# Fitting a small helical binder to CorA

A tryptophan sits in a loop beside a helix rich in nonpolar side chains, and together they form the heart of our site. The target is CorA, a magnesium and cobalt transport protein from Bacteroides, possibly just one domain of it.

Target sequence: MKIDVYEPLANFAGKEDSWVWIEDYSDKDEYAELDDILRFLNGEIQRRDLPETVRSMDAEELRKEYTRRFPVMMGKALQSIGKDIETGEIKMEIDFTSLQKLAD

Starting minibinder, 80 residues: SELKRILEKVLKELEKRIGDNPDAKEAARMMSEIFERGEPITAEEFRKLTRLFQKVKNSGEDPKLAILIGFAIMLLIQIN

That tryptophan is the target's Trp21. The binder lies against this region mainly through its third and fourth helices. Every structure and outcome here is a computational prediction, judged at the interface, and none is a measurement.

## 1. Positions 2, 63 and 64

We begin with arginine in place of the binder's Glu2, glycine in place of Pro63 and glutamate in place of Lys64. On the target, Glu2 forms a salt bridge with Lys15, Pro63 rests on Thr67, and Lys64 pairs with Asp4 and touches Val5. How does the variant stack up against the start?

Its predicted binding is ahead, and we carry all three mutations forward. Both salt bridges disappear and the new residues only graze the target. Glu64 may suit the target's nearby Lys2 and Arg63, but we cannot apportion credit.

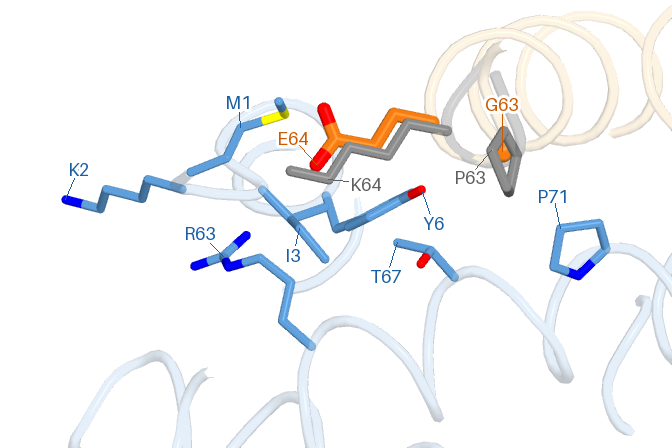
Glutamate in place of Lys64 and glycine in place of Pro63 near the target's Lys2, Arg63 and Thr67, with old side chains gray, new ones orange and target residues blue. Dashes in these pictures mark polar contacts in a single prediction; a bond that most other predictions lack is treated as absent in the text.

## 2. Positions 53, 71 and 77

Take leucine in place of Phe53, tyrosine in place of Phe71 and glutamate in place of Ile77. Phe53 covers the target's Pro71, Met74, Gly75 and Leu78, while Phe71 meets its Leu9 and Ile77 its Ile81. True or false: this costs binding?

True, predicted binding falls sharply, and no reliable complex emerges. Shrinking a broad contact or placing a charge against isoleucine could each be responsible.

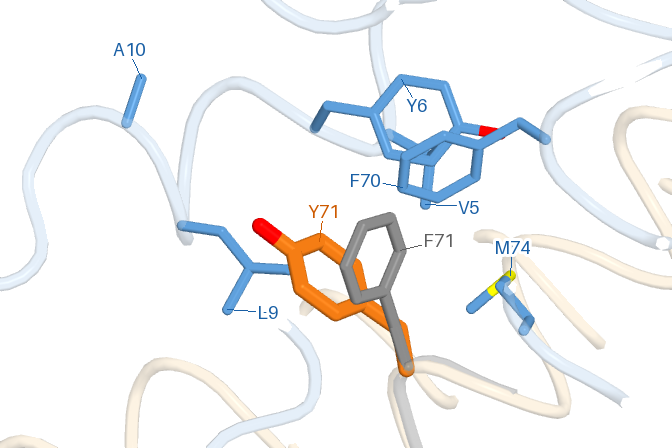
Tyrosine in place of Phe71, overlaid on the earlier pose near the target's Leu9 and Phe70.

## 3. Positions 46, 68 and 75

Now put isoleucine in place of Phe46, valine in place of Leu68 and lysine in place of Leu75. Phe46 spans the target's Leu78, Ile81, Gly82 and Ile85, Leu68 touches its Val5, and Leu75 has no lasting contact. True or false: binding changes very little?

False, modelled binding deteriorates greatly. Ile46 only brushes the target's Gly82 and Ile85, Val68 loses contact, and Lys75 skims its Asp17. The shorter nonpolar side chains probably cannot reach far enough.

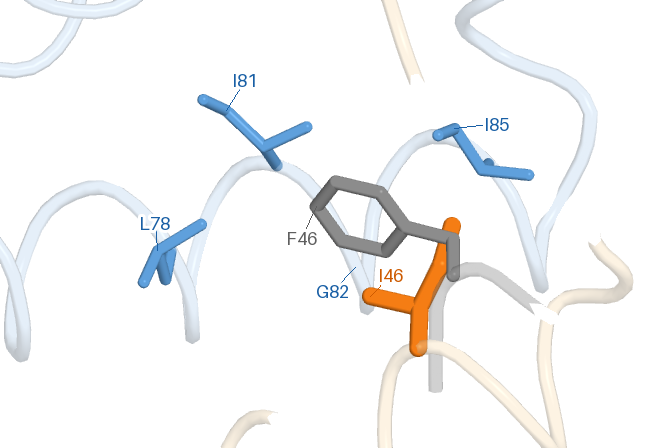
Isoleucine in place of Phe46, with the target's Leu78, Ile81, Gly82 and Ile85.

## 4. Positions 2, 63 and 74

Consider glutamine in place of Arg2, alanine in place of Gly63 and isoleucine in place of Met74. The first two barely reach the target, while the binder's Met74 nestles among the target's Trp21, Ile22, Leu78 and Ile81. Would you keep this variant?

Drop it, since predicted binding suffers. Ala63 settles on the target's Thr67 and Gln2 loses contact, while Ile74 retains only the target's Leu78. A branched side chain may lack methionine's flexible reach.

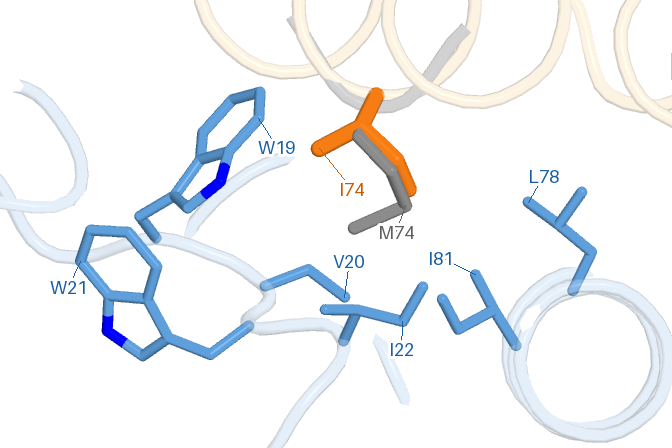
Isoleucine in place of the binder's Met74, with the target's Trp21, Ile22, Leu78 and Ile81.

## 5. Positions 64, 67 and 70

Here we have lysine in place of Glu64, leucine in place of Ile67 and alanine in place of Gly70. Ile67 lies against the target's Tyr66, Phe70, Pro71 and Met74. Gly70 grazes the target's Met74 and Leu78, and Glu64 its Lys2 and Arg63, among others. Better binder or worse?

Much worse in the prediction, with no dependable pose. Reshaping a snug contact, adding a methyl where space may be tight and reversing a charge are all plausible causes.

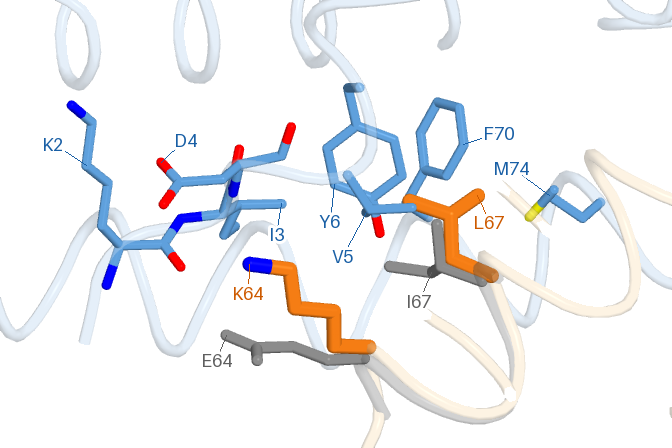
Leucine in place of Ile67 and lysine in place of Glu64, overlaid on the earlier pose near the target's Lys2, Tyr6 and Phe70.

## 6. Positions 9, 46 and 57

Try tyrosine in place of Lys9, asparagine in place of Phe46 and tryptophan in place of Lys57. Lys9 has no regular partner, Phe46 covers the target's Leu78 to Ile85 patch, and Lys57 leans on its Pro71. How does this compare with the best design so far?

It is predicted to be far behind, and its position is uncertain. A small polar amide is probably a poor cover for that greasy patch, though either new ring could also interfere.

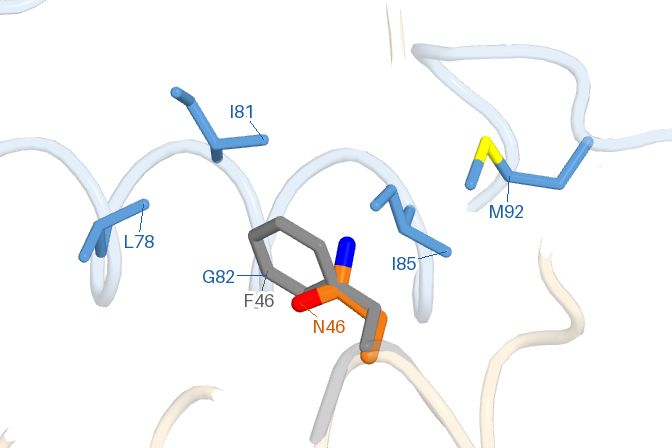
Asparagine in place of Phe46, overlaid on the earlier pose near the target's Leu78, Ile81 and Ile85.

## 7. Positions 41, 46 and 74

Next come leucine in place of Ile41, glutamine in place of Phe46 and isoleucine in place of Met74. Ile41, in a loop, brushes the target's Met92, and the other two share its Leu78 and Ile81. True or false: binding is lost?

True, the computed loss is large and leaves no trustworthy arrangement. Altering both residues at once may strip too much cover from that nonpolar surface.

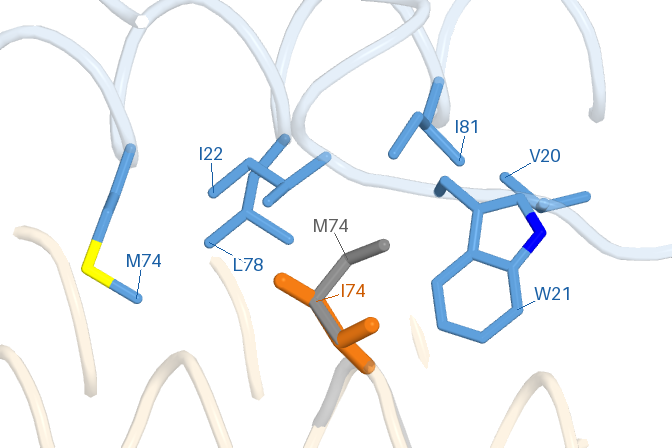
Isoleucine in place of the binder's Met74, overlaid on the earlier pose near the target's Trp21, Leu78 and Ile81.

## 8. Positions 2, 64 and 74

Suppose we put serine in place of Arg2, valine in place of Glu64 and tryptophan in place of Met74. The first two make glancing contacts, and the methionine sits by the target's Trp21 and Ile22. True or false: little changes?

False, expected binding drops steeply and the pose is unreliable. Together with the isoleucine variants, this suggests that position 74 needs a particular shape as well as nonpolar character, although no step isolates it.

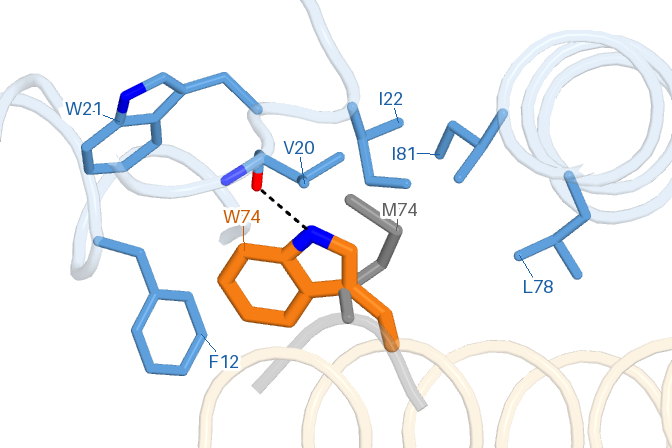
Tryptophan in place of the binder's Met74, with the target's Trp21, Ile22 and Ile81.

## 9. Positions 2, 67 and 71

This step brings tyrosine in place of Arg2, phenylalanine in place of Ile67 and tyrosine in place of Phe71. On the target, Arg2 skims Asn11 and Phe12, Ile67 sits against Tyr66 and Phe70, and Phe71 touches Leu9. Keep it or drop it?

Drop it, as predicted binding is far poorer, with no convincing complex. A ring may not fit at 67, but Tyr71, also present in step 2, is another suspect.

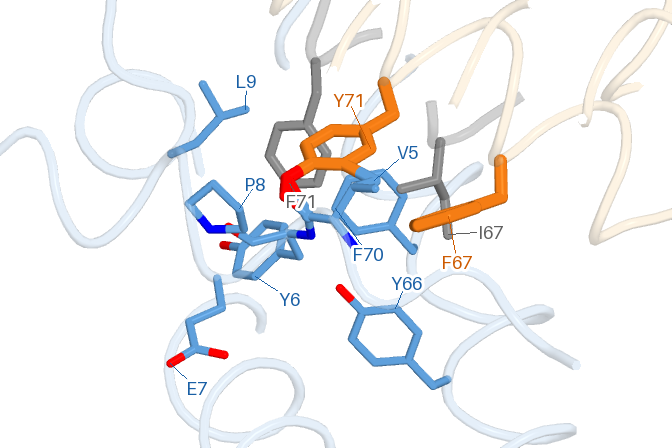
Phenylalanine in place of Ile67 and tyrosine in place of Phe71, with the target's Leu9, Tyr66 and Phe70.

## 10. Positions 3, 66 and 68

Now take tyrosine in place of Leu3, glycine in place of Ala66 and serine in place of Leu68. Leu3 has no persistent contact, Ala66 meets the target's Pro71, and Leu68 its Val5. Does the binder get better or worse?

Far worse by prediction, and it cannot be placed with confidence. Glycine and serine remove nonpolar surface and may also loosen the binder's fourth helix.

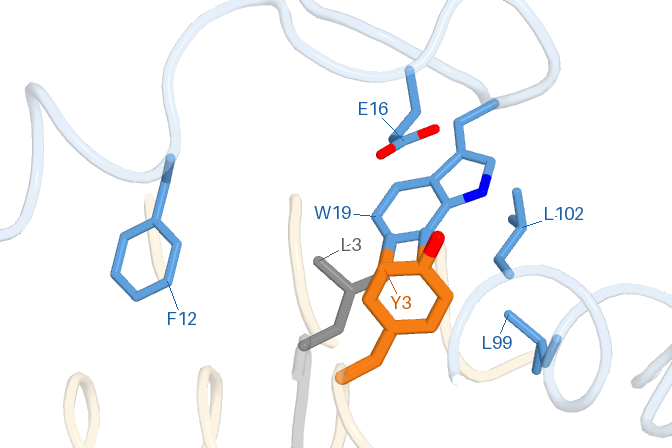
Tyrosine in place of Leu3, with the target's Phe12, Glu16 and Trp19.

## 11. Position 50

Consider isoleucine in place of Thr50, a third-helix residue that just reaches the target's Leu78. Where does this stand against the best design so far?

Behind it in modelled binding. Ile50 does press against the target's Leu78, but the binder's Ile73 loses that same partner. The added bulk may displace a useful contact.

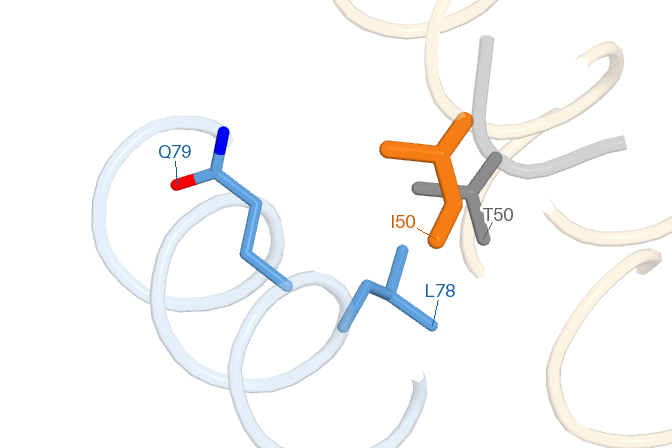
Isoleucine in place of Thr50, with the target's Leu78 and Gln79.

## 12. Position 39

What about aspartate in place of Glu39, a loop residue with no stable target contact? True or false: this costs binding?

False, predicted binding is retained, and the best design so far stands. Asp39 makes no stable contact either, so shortening it while keeping the charge probably goes unnoticed.

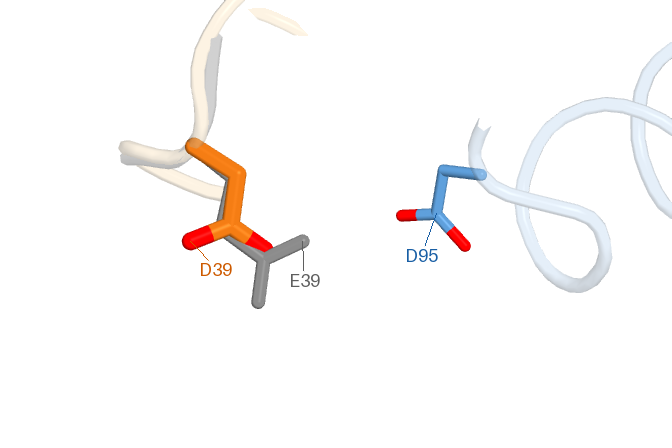
Aspartate in place of Glu39 near the target's Asp95, with the old binder overlaid on the new pose.

## 13. Positions 50, 68 and 78

Put serine in place of Thr50, phenylalanine in place of Leu68 and leucine in place of Gln78. On the target, Thr50 grazes Leu78, Leu68 rests on Val5, and Gln78 brushes Trp21. True or false: binding hardly moves?

False, computed binding worsens greatly. Yet Phe68 reaches the target's Leu9, the binder's new Leu78 meets the target's Phe12 and Trp21, and Ser50 keeps its light touch. The binder's Ile67 does lose the target's Met74, but the contacts hardly explain so large a fall.

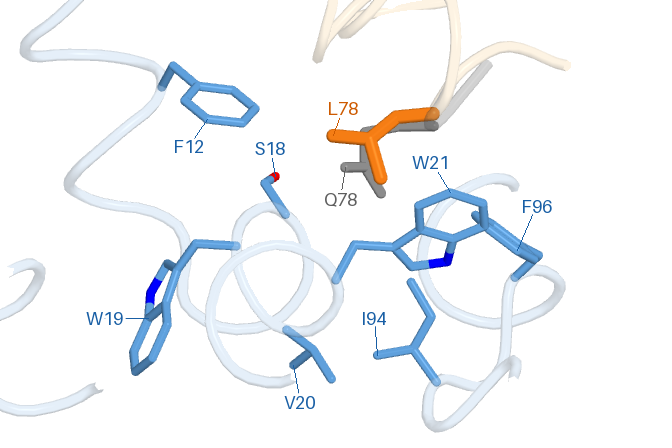
Leucine in place of Gln78, with the target's Phe12, Trp19 and Trp21.

## 14. Position 9

Now try leucine in place of Lys9, which sits in the first helix without a regular target partner. Would you keep it?

Drop it, because predicted binding declines. Leu9 finds no partner either, while the binder's Ile67 trades the target's Met74 for Thr67. The effect seems indirect, and its cause is unclear.

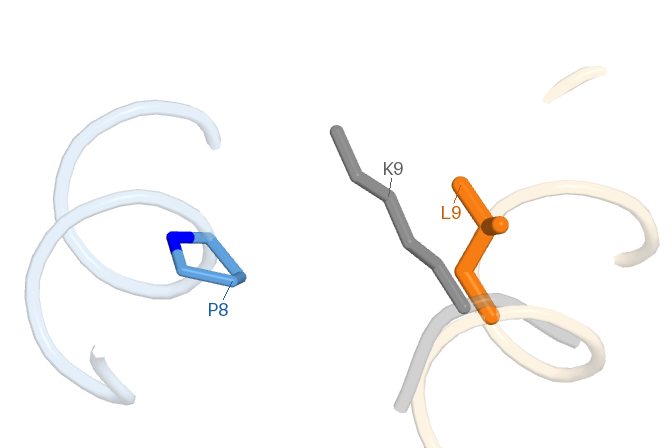
Leucine in place of Lys9, with the target's Pro8.

## 15. Position 71

Take glutamate in place of Phe71, whose ring lies against the target's Leu9. Better binder or worse?

Better in the prediction, so Glu71 goes forward. It still touches the target's Leu9, presumably through its methylene groups. Elsewhere, the binder's Ile41 settles onto the target's Met92, and its Gln54 hydrogen-bonds to the backbone of the target's Gly75. Removing the ring may let the binder seat more comfortably.

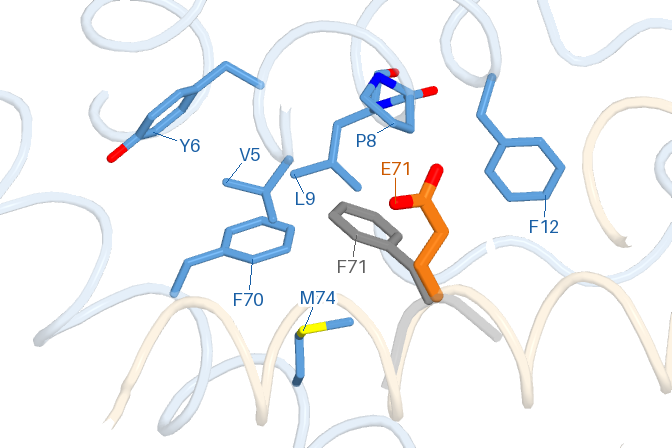
Glutamate in place of Phe71, with the target's Leu9, Phe12 and Phe70.

## 16. Positions 10, 17 and 77

Here are serine in place of Val10, histidine in place of Arg17 and phenylalanine in place of Ile77. Val10 has no lasting contact, Arg17 hydrogen-bonds to the backbone of the target's Ile3, and Ile77 touches its Ile81. How does this stack up?

Roughly level in predicted binding, and it is not adopted. Phe77 spreads across the target's Val20, Ile85, Ile90 and Met92, while His17 touches its Ile3 without the hydrogen bond. Gains and losses may cancel.

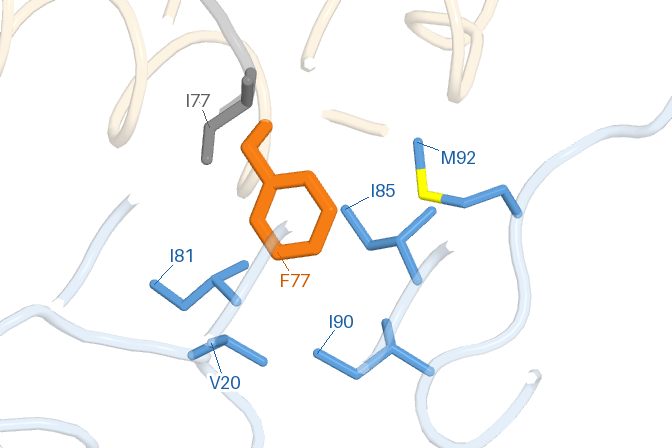
Phenylalanine in place of Ile77, with the target's Val20, Ile85, Ile90 and Met92.

## 17. Positions 13, 43 and 78

Consider lysine in place of Glu13, lysine in place of Ala43 and glutamate in place of Gln78. On the target, Glu13 touches Ile3, Ala43 skims Ile85 and Glu86, and Gln78 skims Asp17 and Ser18. True or false: binding suffers?

False, modelled binding holds about steady, and the best design so far stays. Glu78 hydrogen-bonds to the target's Trp21 and Lys43 leans on its Ile85. Perhaps offsetting this, Lys13 leaves the target's Ile3 and the binder's Met74 loses the target's Ile81.

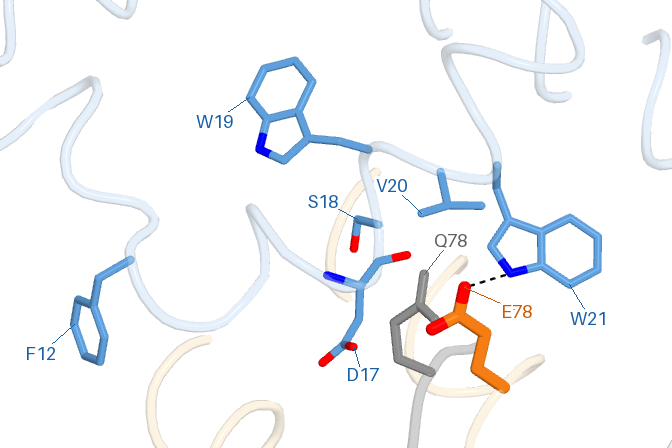
Glutamate in place of Gln78, with the target's Asp17, Ser18 and Trp21.

## 18. Positions 47, 71 and 78

Try phenylalanine in place of Arg47, aspartate in place of Glu71 and asparagine in place of Gln78. Arg47 forms a salt bridge with the target's Glu86, Glu71 touches its Leu9, and Gln78 skims its Asp17 and Ser18. True or false: little changes?

False, predicted binding improves, and all three are kept. The pose shifts. Phe47 lies over the target's Gly82, Ile85 and Glu86, plausibly because glycine leaves room for a ring. Asn78 meets the target's Trp19 and hydrogen-bonds to its Val20 backbone, while Asp71 only grazes the target. The binder's Ala43 also gains a backbone hydrogen bond with the target's Glu93. No mutation can claim the gain alone.

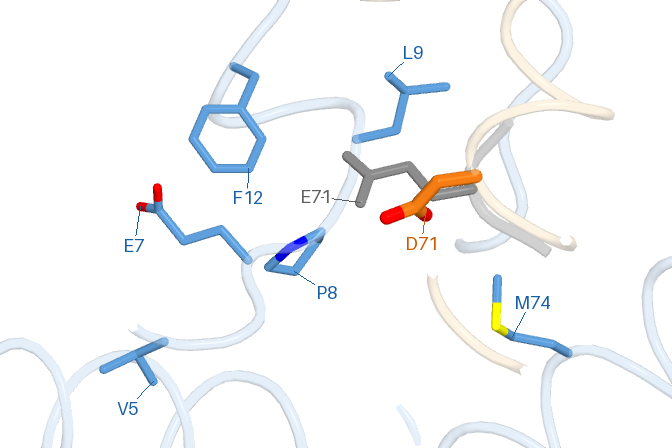
Aspartate in place of Glu71, with the target's Leu9, Phe12 and Met74.

## What this target asks of a binder

Step 18 gives the best design overall, with a confidently modelled interface and far better predicted binding than the start. It carries the new Arg2, Phe47, Gly63, Glu64, Asp71 and Asn78.

Final sequence: SRLKRILEKVLKELEKRIGDNPDAKEAARMMSEIFERGEPITAEEFFKLTRLFQKVKNSGEDGELAILIGDAIMLLININ

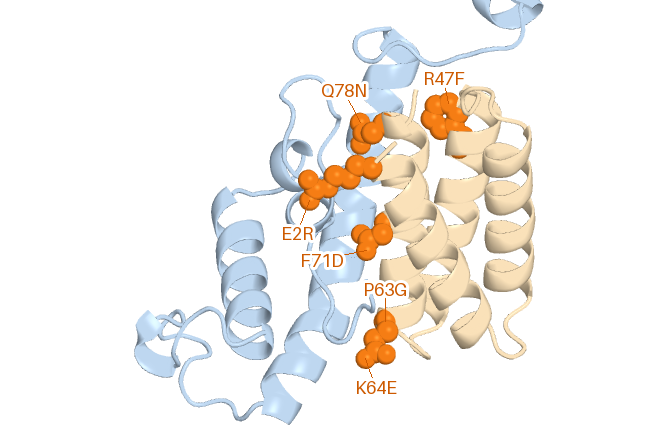
The final complex, with the target pale blue, the binder pale orange and side chains that differ from the start as orange spheres.

The predictions favor rings at binder positions 46, 47 and 53, covering the target's helix from Pro71 to Glu86. They favor isoleucine at 67, against the target's Tyr66 and Phe70, and flexible methionine at 74, beside its Trp21. Most of this evidence comes from combined mutations.

Around that core, the models prefer acidic side chains at binder positions 64 and 71, with the final Glu64 hydrogen-bonding to the target's Tyr6. Amides at 54 and 78 supply hydrogen bonds to the target's backbone.

The predictions discourage smaller or polar residues at binder position 46, reshaping 67 or 74, and a ring at 71. They also discourage adding nonpolar surface for its own sake, since isoleucine at 50 and leucine at 9 each lower predicted binding on their own.